The starting design was a 91-residue helical minibinder against triosephosphate isomerase from Eubacteriales.

Target sequence: MKNFIIGSGWKMELSYQKSIEVAKQLDKNLANFHDFPVVIFPSFTVLSAIKQTISPHSALKIGGQDLSWKEYGPYTGEISAAMLLDVGCEYVEINHQERRKYLHEDNQMANLKLKAALRNGLKPFLCIGEEEKGNQNQTENFISSQLKELLNTIPKFEATNIIFAYEPKWAIGQYGLIELKHIQNIHALIRNCLSFLYDDAFAQDIKIVYGGGITMERYKDISKLPDVNGLFTTRCGINPKTYTELILQSAQIIN

Starting design: GEEEHRRQFNFLREAAETGRTPVAEVRRQLRGYLERALAEVDPDSRAAKWIRKGLGYLDAKPDLNSKQLYAVFIMATVELRKERARERARR

A model of the two together, with the target as the first chain:
């Protein structure tokens, strides 16, 4: 079986009560699922409630949508890695395109947050990807620079816990515009760049997931790509029926 | 310079995409370019440091394919590209 993971970032899409309902349904639907990790990233305000509601042995894992670059202290509004761990999070999203677009975060802040997550034993979904549709040279230059900056001073033994999420910002919300060849080429490039930064064994074992525009028409073909180790979706993951189908069918495809 | 960099970029990327260029030639072109670029930069610069890392990686890894050689080019020249971008902005 291919090394695989599926995650869903819920953004600001669901109310408190609806979030709990979706999580309960997913927990039930996935009661016997063990093929690969399955993650949801609900709003901070519902993390504890979801963790208390799902089975203690649930296949469903939870993560935070963000975290502070600091461990503790006078940082009003921030949520620390320790706070996420306290409510049962195993994962955290970092460098999401919306953090960059609306909150003006840059690679330096993302590096600090990545270090905070890794230092505390969280498994980061680290988002990478070009901001605009450009020619392939522009894309590859952007991604190589981004990888170097995001991973600055992170040793291999910590970096093994990162899930890399390729999320071309221009492809999110656009049906079927990105070619499968492009996805595979960029995922392979990321893997080869990681081999250069660390080593071949690290690069072979690391998960690189696709987080661009994913539809129920295309997820199977994306999941078959040799250098795709999973999917990172929003729209497919906020509907429990759709997310369950995506998970179970992906498991059959990668087998 | 920048023109030579762009030509090497296009050559290495095309070789990685098509697989038609013999790997030995791709490696020779990449090594030659990194050596020339190293000679053009301050030897104590971050650009020089990363170019030297690239050259050392080539020496340590004799069996890289064209896609891997392309990744070496891209990663070894990140700091060089940043330095040149800063110089353009100052003019």
């Amino acid at each position: 079986m291919k090394n695989f993971i599926i995650g869903s970032g819920w953004k600001m899409e669901l109310s408190y009560q609806k979030s709990i309902e979706v999580a309960k349904q997913l927990d039930k639907n996935l009661a016997n699922f063990h093929d690969f990790p399955v993650v949801i990233f609900p709003s901070f305000t519902v993390l504890s409630a979801i963790k208390q509601t799902i089975s203690p042995h649930s296949a469903l894992k939870i993560g935070g949508q963000d975290l502070s670059w600091k461990e503790y202290g006078p940082y009003t509004g921030e949520i620390s890695a320790a706070m996420l761990l306290d409510v049962g999070c195993e994962y955290v999203e970092i460098n999401h395109q919306e953090r960059r677009k609306y909150l003006h975060e840059d690679n330096q802040m993302a590096n600090l947050k990545l270090k905070a997550a890794l230092r505390n034993g969280l498994k980061p979904f680290l988002c990478i990807g070009e901001e605009e549709k450009g020619n392939q040279n522009q894309t590859e230059n952007f991604i190589s620079s981004q990888l170097k900056e995001l991973l600055n001073t992170i040793p291999k033994f910590e970096a093994t816990n990162i899930i890399f999420a390729y999320e071309p910002k221009w492809a999110i919300g656009q049906y079927g515009l990105i070619e499968l060849k492009h996805i595979q080429n960029i995922h392979a490039l990321i893997r080869n760049c990681l081999s250069f930064l660390y080593d071949d064994a690290f690069a072979q074992d690391i998960k690189i997931v696709y987080g661009g525009g994913i539809t129920m028409e295309r997820y199977k073909d994306i999941s078959k790509l040799p250098d795709v180790n999973g999917l990172f979706t929003t729209r497919c993951g906020i509907n429990p029926k759709t997310y369950t189908e995506l998970i179970l069918q992906s498991a059959q495809i990668i087998n | 310079g920048e023109e030579e960099h762009r030509r090497q970029f296009n050559f290495l990327r095309e070789a990685a995409e098509t697989g038609r260029t013999p790997v030995a030639e791709v490696r020779r072109q990449l090594r030659g370019y990194l050596e020339r670029a190293l000679a053009e930069v301050d030897p104590d610069s971050r650009a020089a440091k990363w170019i030297r890392k690239g050259l050392g990686y080539l020496d340590a890894k004799p069996d890289l394919n064209s896609k891997q050689l392309y990744a070496v080019f891209i990663m070894a020249t990140v700091e060089l590209r940043k330095e040149r971008a800063r110089e353009r902005a100052r003019r």

All structures and binding effects were predicted computationally, not measured.

Binder helix 4 lay across a helical surface of the target, with A71, V72 and M75 covering a largely nonpolar patch around target C193, F196 and L197. From helix 3, W50, K53 and Y57 also gathered around target F196, while helix 1 met the polar target residues Q136, N137 and N141. Each design was made from, and compared with, the best one so far, termed the reference.

## Design 1: A76W

The A76W design was predicted to perform far worse than the reference. In helix 4, A76 had only grazed target F196, and with tryptophan no reliable complex emerged. The large indole probably lacked room at this position.

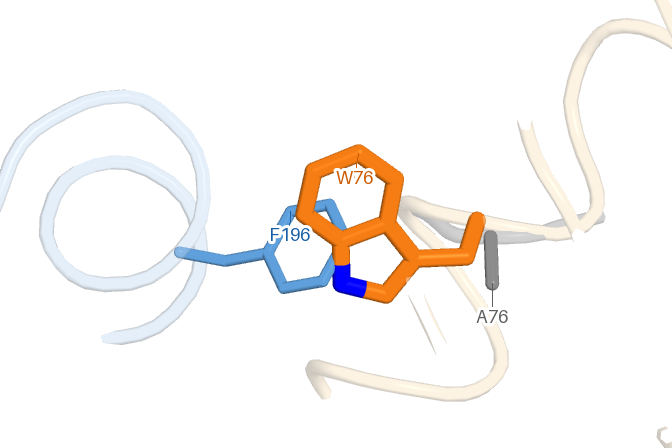
A76W overlaid on the reference pose near target F196, with the old side chain gray, the new one orange and target residues blue. The close-ups each come from a single predicted structure, whose polar contacts are dashed; a bond that most other predictions lack is treated as absent in the text.

## Design 2: R13Y

For R13Y, binding was expected to be far weaker than the reference's. R13 in helix 1 had rested against target Q136 and N137 and hydrogen-bonded to the latter. The edited binder could not be placed with confidence, perhaps because a rigid ring cannot reproduce arginine's flexible polar reach.

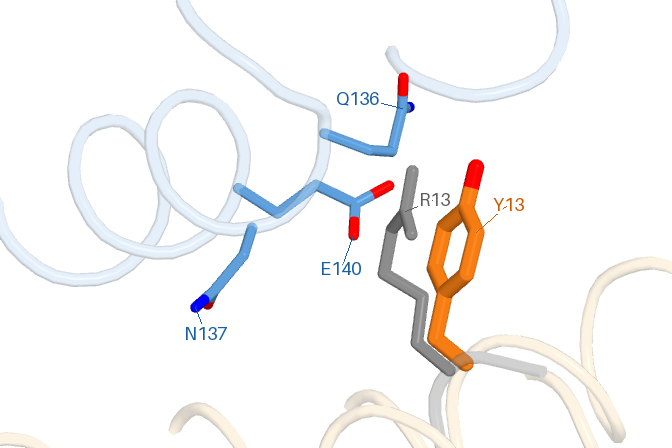
R13Y beside target Q136, N137 and E140.

## Design 3: K67T

The predicted verdict on K67T was a severely impaired binder. K67 in helix 4 had made only marginal contact with target N192, yet the edit left no dependable binding pose. The contacts did not explain so large an effect.

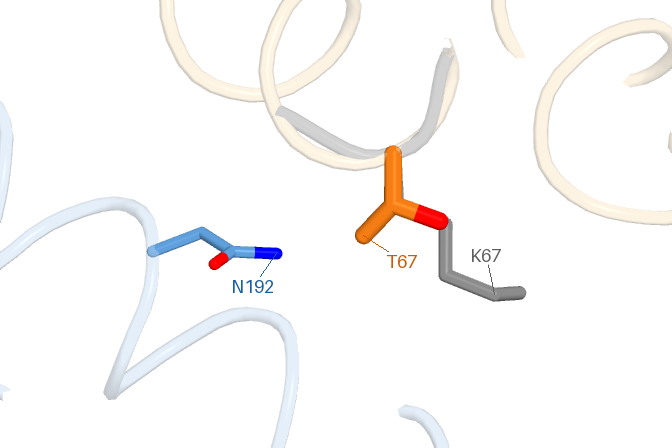
K67T overlaid on the reference pose near target N192.

## Design 4: V78Y

Against the target, V78Y performed far worse than the reference in the predictions. V78 in helix 4 had nestled against target S144, S145 and K148, and the tyrosine design had no well-defined placement. A space suited to compact valine may have been too tight for an aromatic ring.

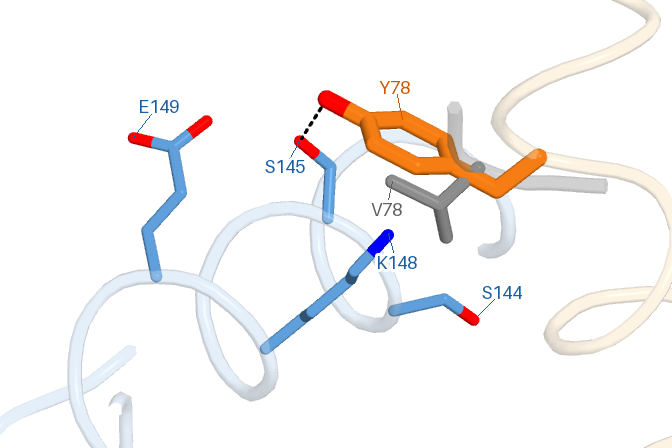
V78Y among target S144, S145, K148 and E149.

## Design 5: F9L+K53I+R81M

With F9L+K53I+R81M, expected binding was stronger than the reference's, and all three edits were carried forward. In helix 1, L9 kept phenylalanine's contact with target N137 but not with N141. In helix 3, I53 lay against target F196 as lysine had. In helix 4, M81 gave up arginine's hydrogen bonds to target N141 and S144 and only brushed N141.

Elsewhere, binder M75 gained packing and a backbone hydrogen bond with target K148, and binder V78 reached target N141. Binder R13 lost its hold on target N137, and binder K61 its salt bridge to target D200. Better packing may have outweighed the polar losses, but no single edit could be credited.

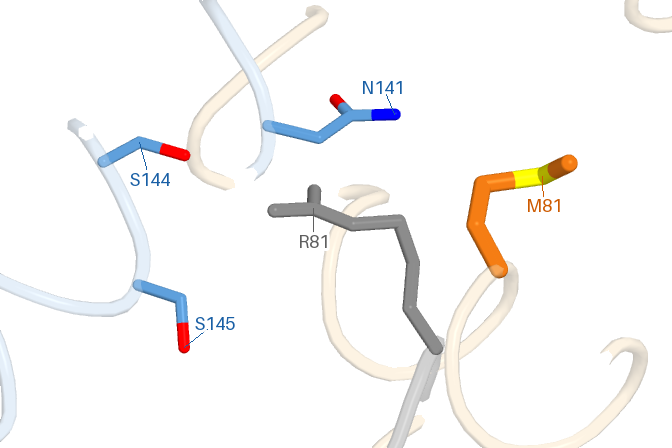
R81M beside target N141, S144 and S145.

## Design 6: N10A+Y70L+V78Q

N10A+Y70L+V78Q was computed to be a greatly impaired binder. In the reference, N10 in helix 1 had no steady partner, while in helix 4 Y70 packed against and hydrogen-bonded to target E140, and V78 touched target N141 and K148. No trustworthy complex was obtained. Losing the tyrosine hydroxyl or making position 78 longer and polar could have contributed, but the effects were not separable.

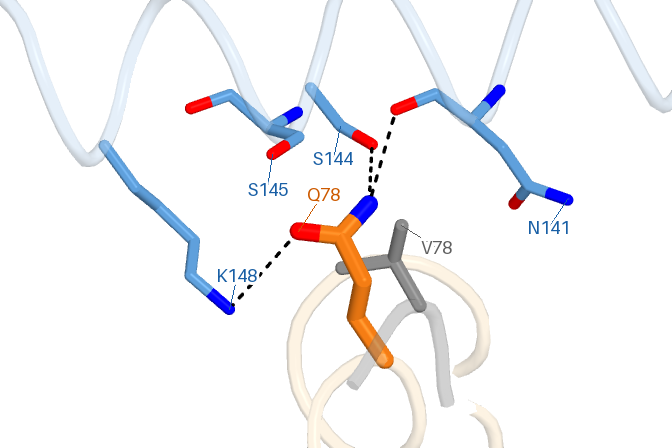
V78Q among target N141, S144, S145 and K148.

## Design 7: I53R+I74L

I53R+I74L was predicted to outperform the reference, and replaced it. R53 retained the packing against target F196 and added a hydrogen bond to the backbone of target L197, as suits a long aliphatic stem with a polar tip. In helix 4, I74 had contacted only target E140, whereas L74 also reached target S144 and L189.

Binder N10 and R13 regained hydrogen bonds to target N137, although those from binder M75 to target K148 and binder K82 to target S145 disappeared. Either edit, or both, could have produced the gain.

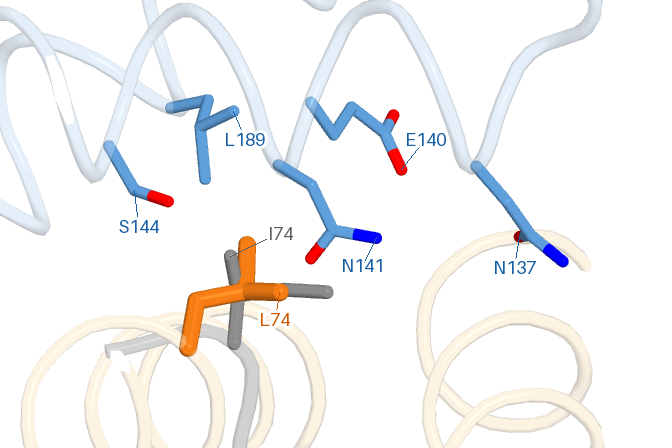
I74L among target N137, E140, N141, S144 and L189.

## Design 8: G54L

For G54L, far weaker binding than the reference's was expected. G54 in helix 3 had sat just within reach of target F196, and the leucine design found no convincing pose. Having no side chain there probably let the helix approach the target's ring closely.

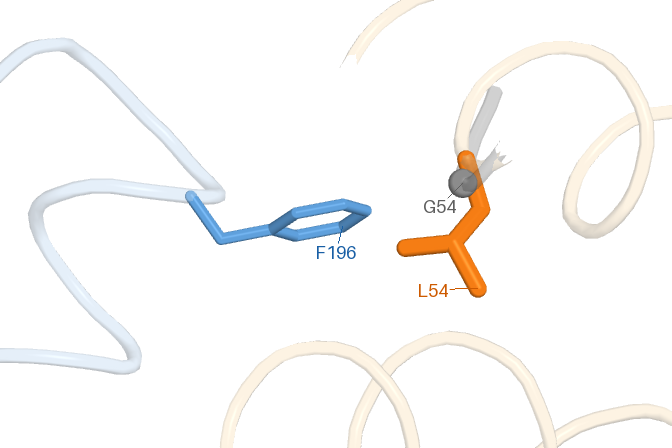
G54L overlaid on the reference pose near target F196.

## Design 9: W50I+M75S

Modelling marked W50I+M75S as a much poorer binder. W50 in helix 3 and M75 in helix 4 had both pressed against target K148, F196 and L197, with M75 also reaching target S144 and C193. The edited binder's placement was uncertain. Shrinking both residues plausibly stripped much of the cover from the nonpolar patch, though neither edit was tested alone.

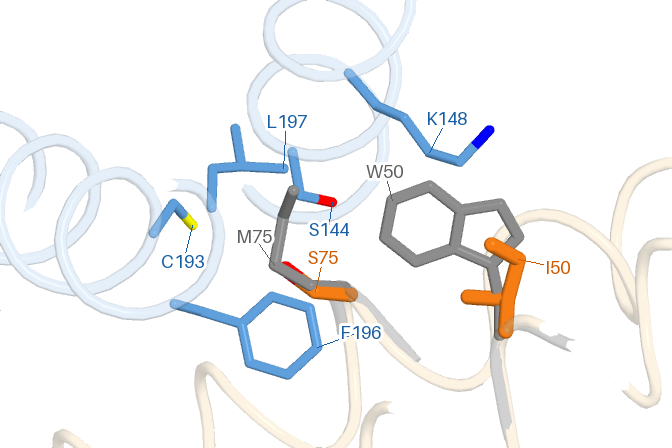
W50I+M75S overlaid on the reference pose, with target S144, K148, C193, F196 and L197.

## Design 10: A71K

The modelled performance of A71K fell far below the reference's. A71 in helix 4 had tucked its methyl group against target N192 and C193, and no reliable arrangement was found with lysine. A long, charged side chain was probably hard to fit there.

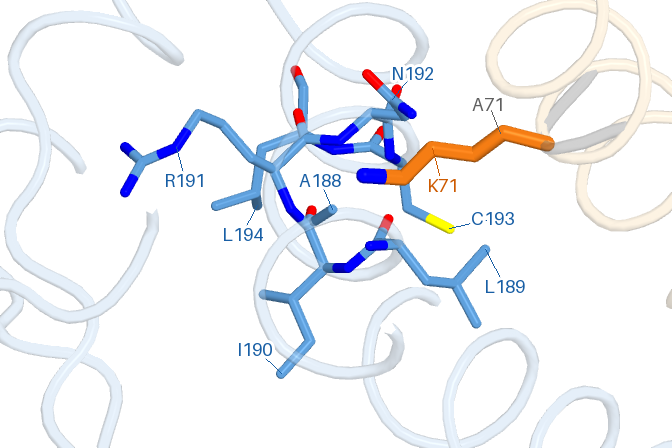
A71K overlaid on the reference pose, with target residues including L189, N192 and C193.

## Design 11: N10D+R53P

Binding of N10D+R53P was expected to be much weaker than the reference's. Binder N10 had hydrogen-bonded to target N137, and binder R53 had engaged target F196 and the L197 backbone. The new contacts could not be established. Proline may have distorted helix 3 while removing arginine's reach, but a cost from the charged aspartate could not be excluded.

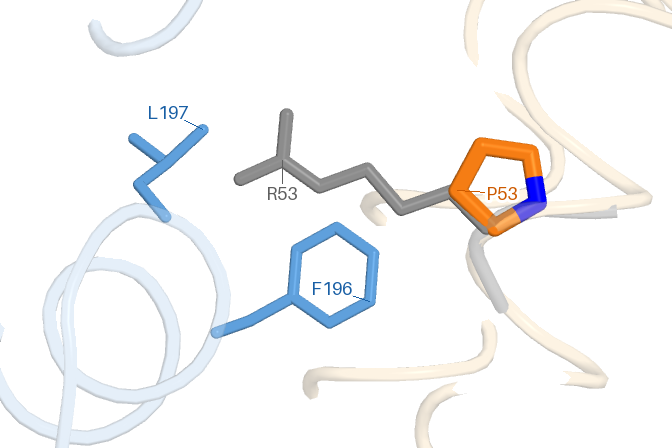
R53P beside target F196 and L197.

## Design 12: L9Q

The predicted verdict on L9Q was a greatly improved binder, which became the reference. Q9 kept leucine's packing against target N137 and added a hydrogen bond to target N141. Binder V78 also gained contact with target S144, while binder R13 stopped packing against target N137. An amide probably suited this asparagine-lined surface because it could both pack and hydrogen-bond.

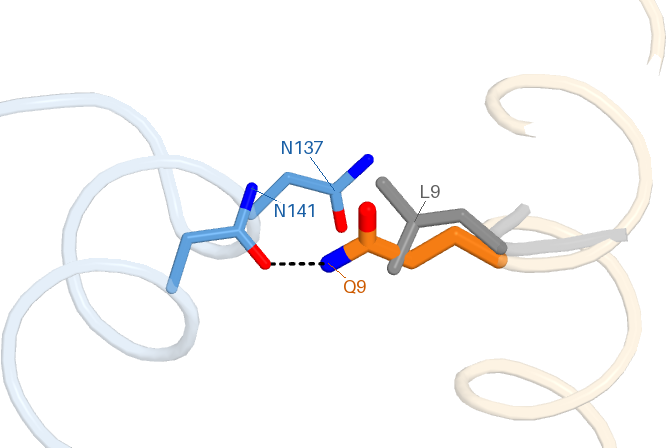
L9Q beside target N137 and N141.

## Design 13: A71I

A71I was predicted to fare far worse than the reference. Isoleucine still met target N192 and C193, but binder R53 lost a hydrogen bond to the target F196 backbone, and binder Y57 and L74 lost packing against target S195 and L189, respectively. Although binder R13 gained a salt bridge to target E140, the added bulk appeared to lever neighbouring residues away.

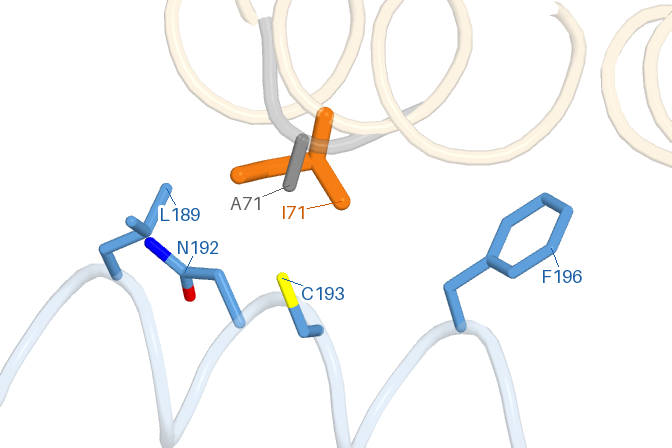
A71I among target L189, N192, C193 and F196.

## Design 14: N10S+A71N

For N10S+A71N, expected binding was far weaker than the reference's. The shorter S10 lost the hydrogen bond to target N137. N71 kept alanine's contacts and added a hydrogen bond to the target C193 backbone, and binder R13 again paired with target E140. However, binder Y57 and L74 lost the same packing as with A71I. This was consistent with crowding at position 71, although N10S may have shared the blame.

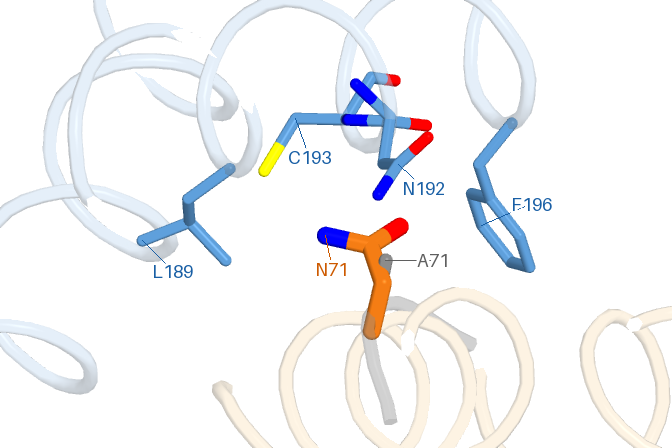
A71N among target L189, N192, C193 and F196.

## Design 15: A71V

A71V was computed to be an impaired binder. Valine preserved the contacts with target N192 and C193, but binder Y57 and L74 again lost packing against target S195 and L189. The penalty was milder than with the larger isoleucine, suggesting a tight limit on size.

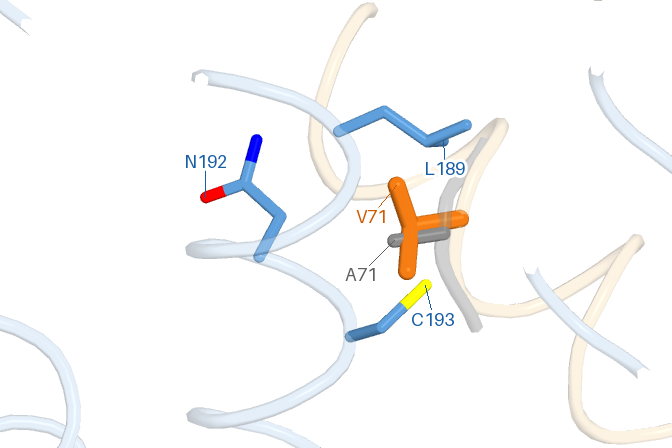
A71V beside target L189, N192 and C193.

## Design 16: M81R

Against the target, M81R was predicted to perform better than the reference, and was retained. M81 had lacked a steady partner, whereas arginine, the starting residue, lay against target N141 and hydrogen-bonded to its backbone and to target S144. These bonds probably outweighed the loss of packing between binder Y57 and target S195. The result suggested that design 5 had improved in spite of R81M, though the surrounding sequence had since changed.

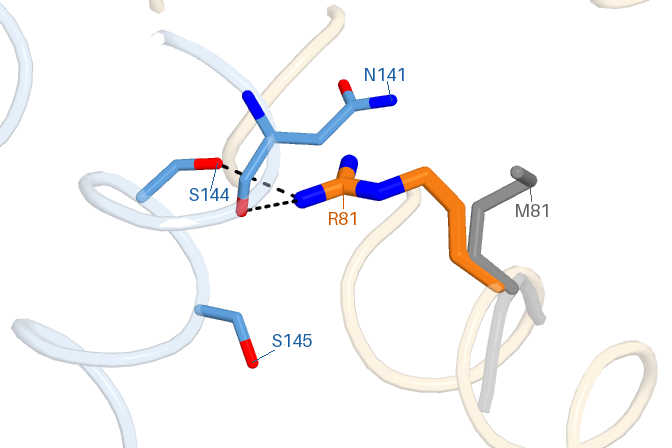
M81R beside target N141, S144 and S145.

## Final design and target preferences

Design 16 was the best overall. It differed from the start by F9Q+K53R+I74L, had a confidently modelled interface and was predicted to bind far better.

Final design: GEEEHRRQQNFLREAAETGRTPVAEVRRQLRGYLERALAEVDPDSRAAKWIRRGLGYLDAKPDLNSKQLYAVFLMATVELRKERARERARR

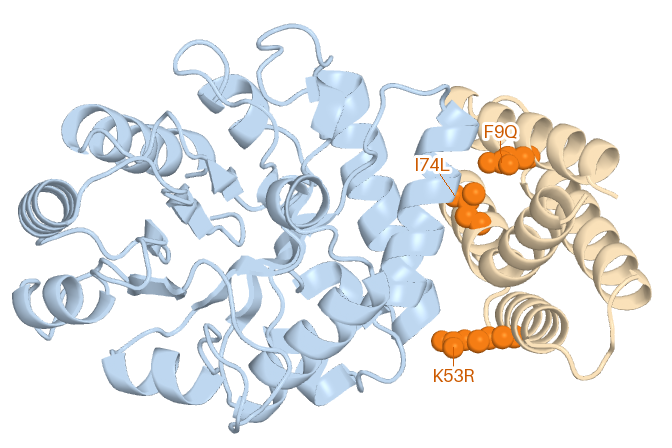
The whole final complex, with the target pale blue, the binder pale orange and side chains that differ from the start as orange spheres.

The predictions favored close nonpolar cover over target C193, F196 and L197, supplied by binder W50, Y57, V72 and M75, with arginine at 53 both packing and bonding to the target backbone. Alongside these, they favored small binder residues: glycine at 54, alanine at 71 and 76, and valine at 78. Leucine at 74, introduced together with R53, spanned target E140 and L189.

Against the polar stretch from target Q136 to S144, the predictions favored hydrogen-bonding side chains, most clearly binder Q9, R13 and R81, with N10 and Y70 supported only by combined edits. Binder K61, E79 and K82 formed salt bridges with target D200, K148 and E149, respectively, but were never varied. The predictions disfavored enlarging the small residues, shrinking W50 and M75 together, and placing tyrosine at 13 or threonine at 67, and they probably disfavored proline within helix 3.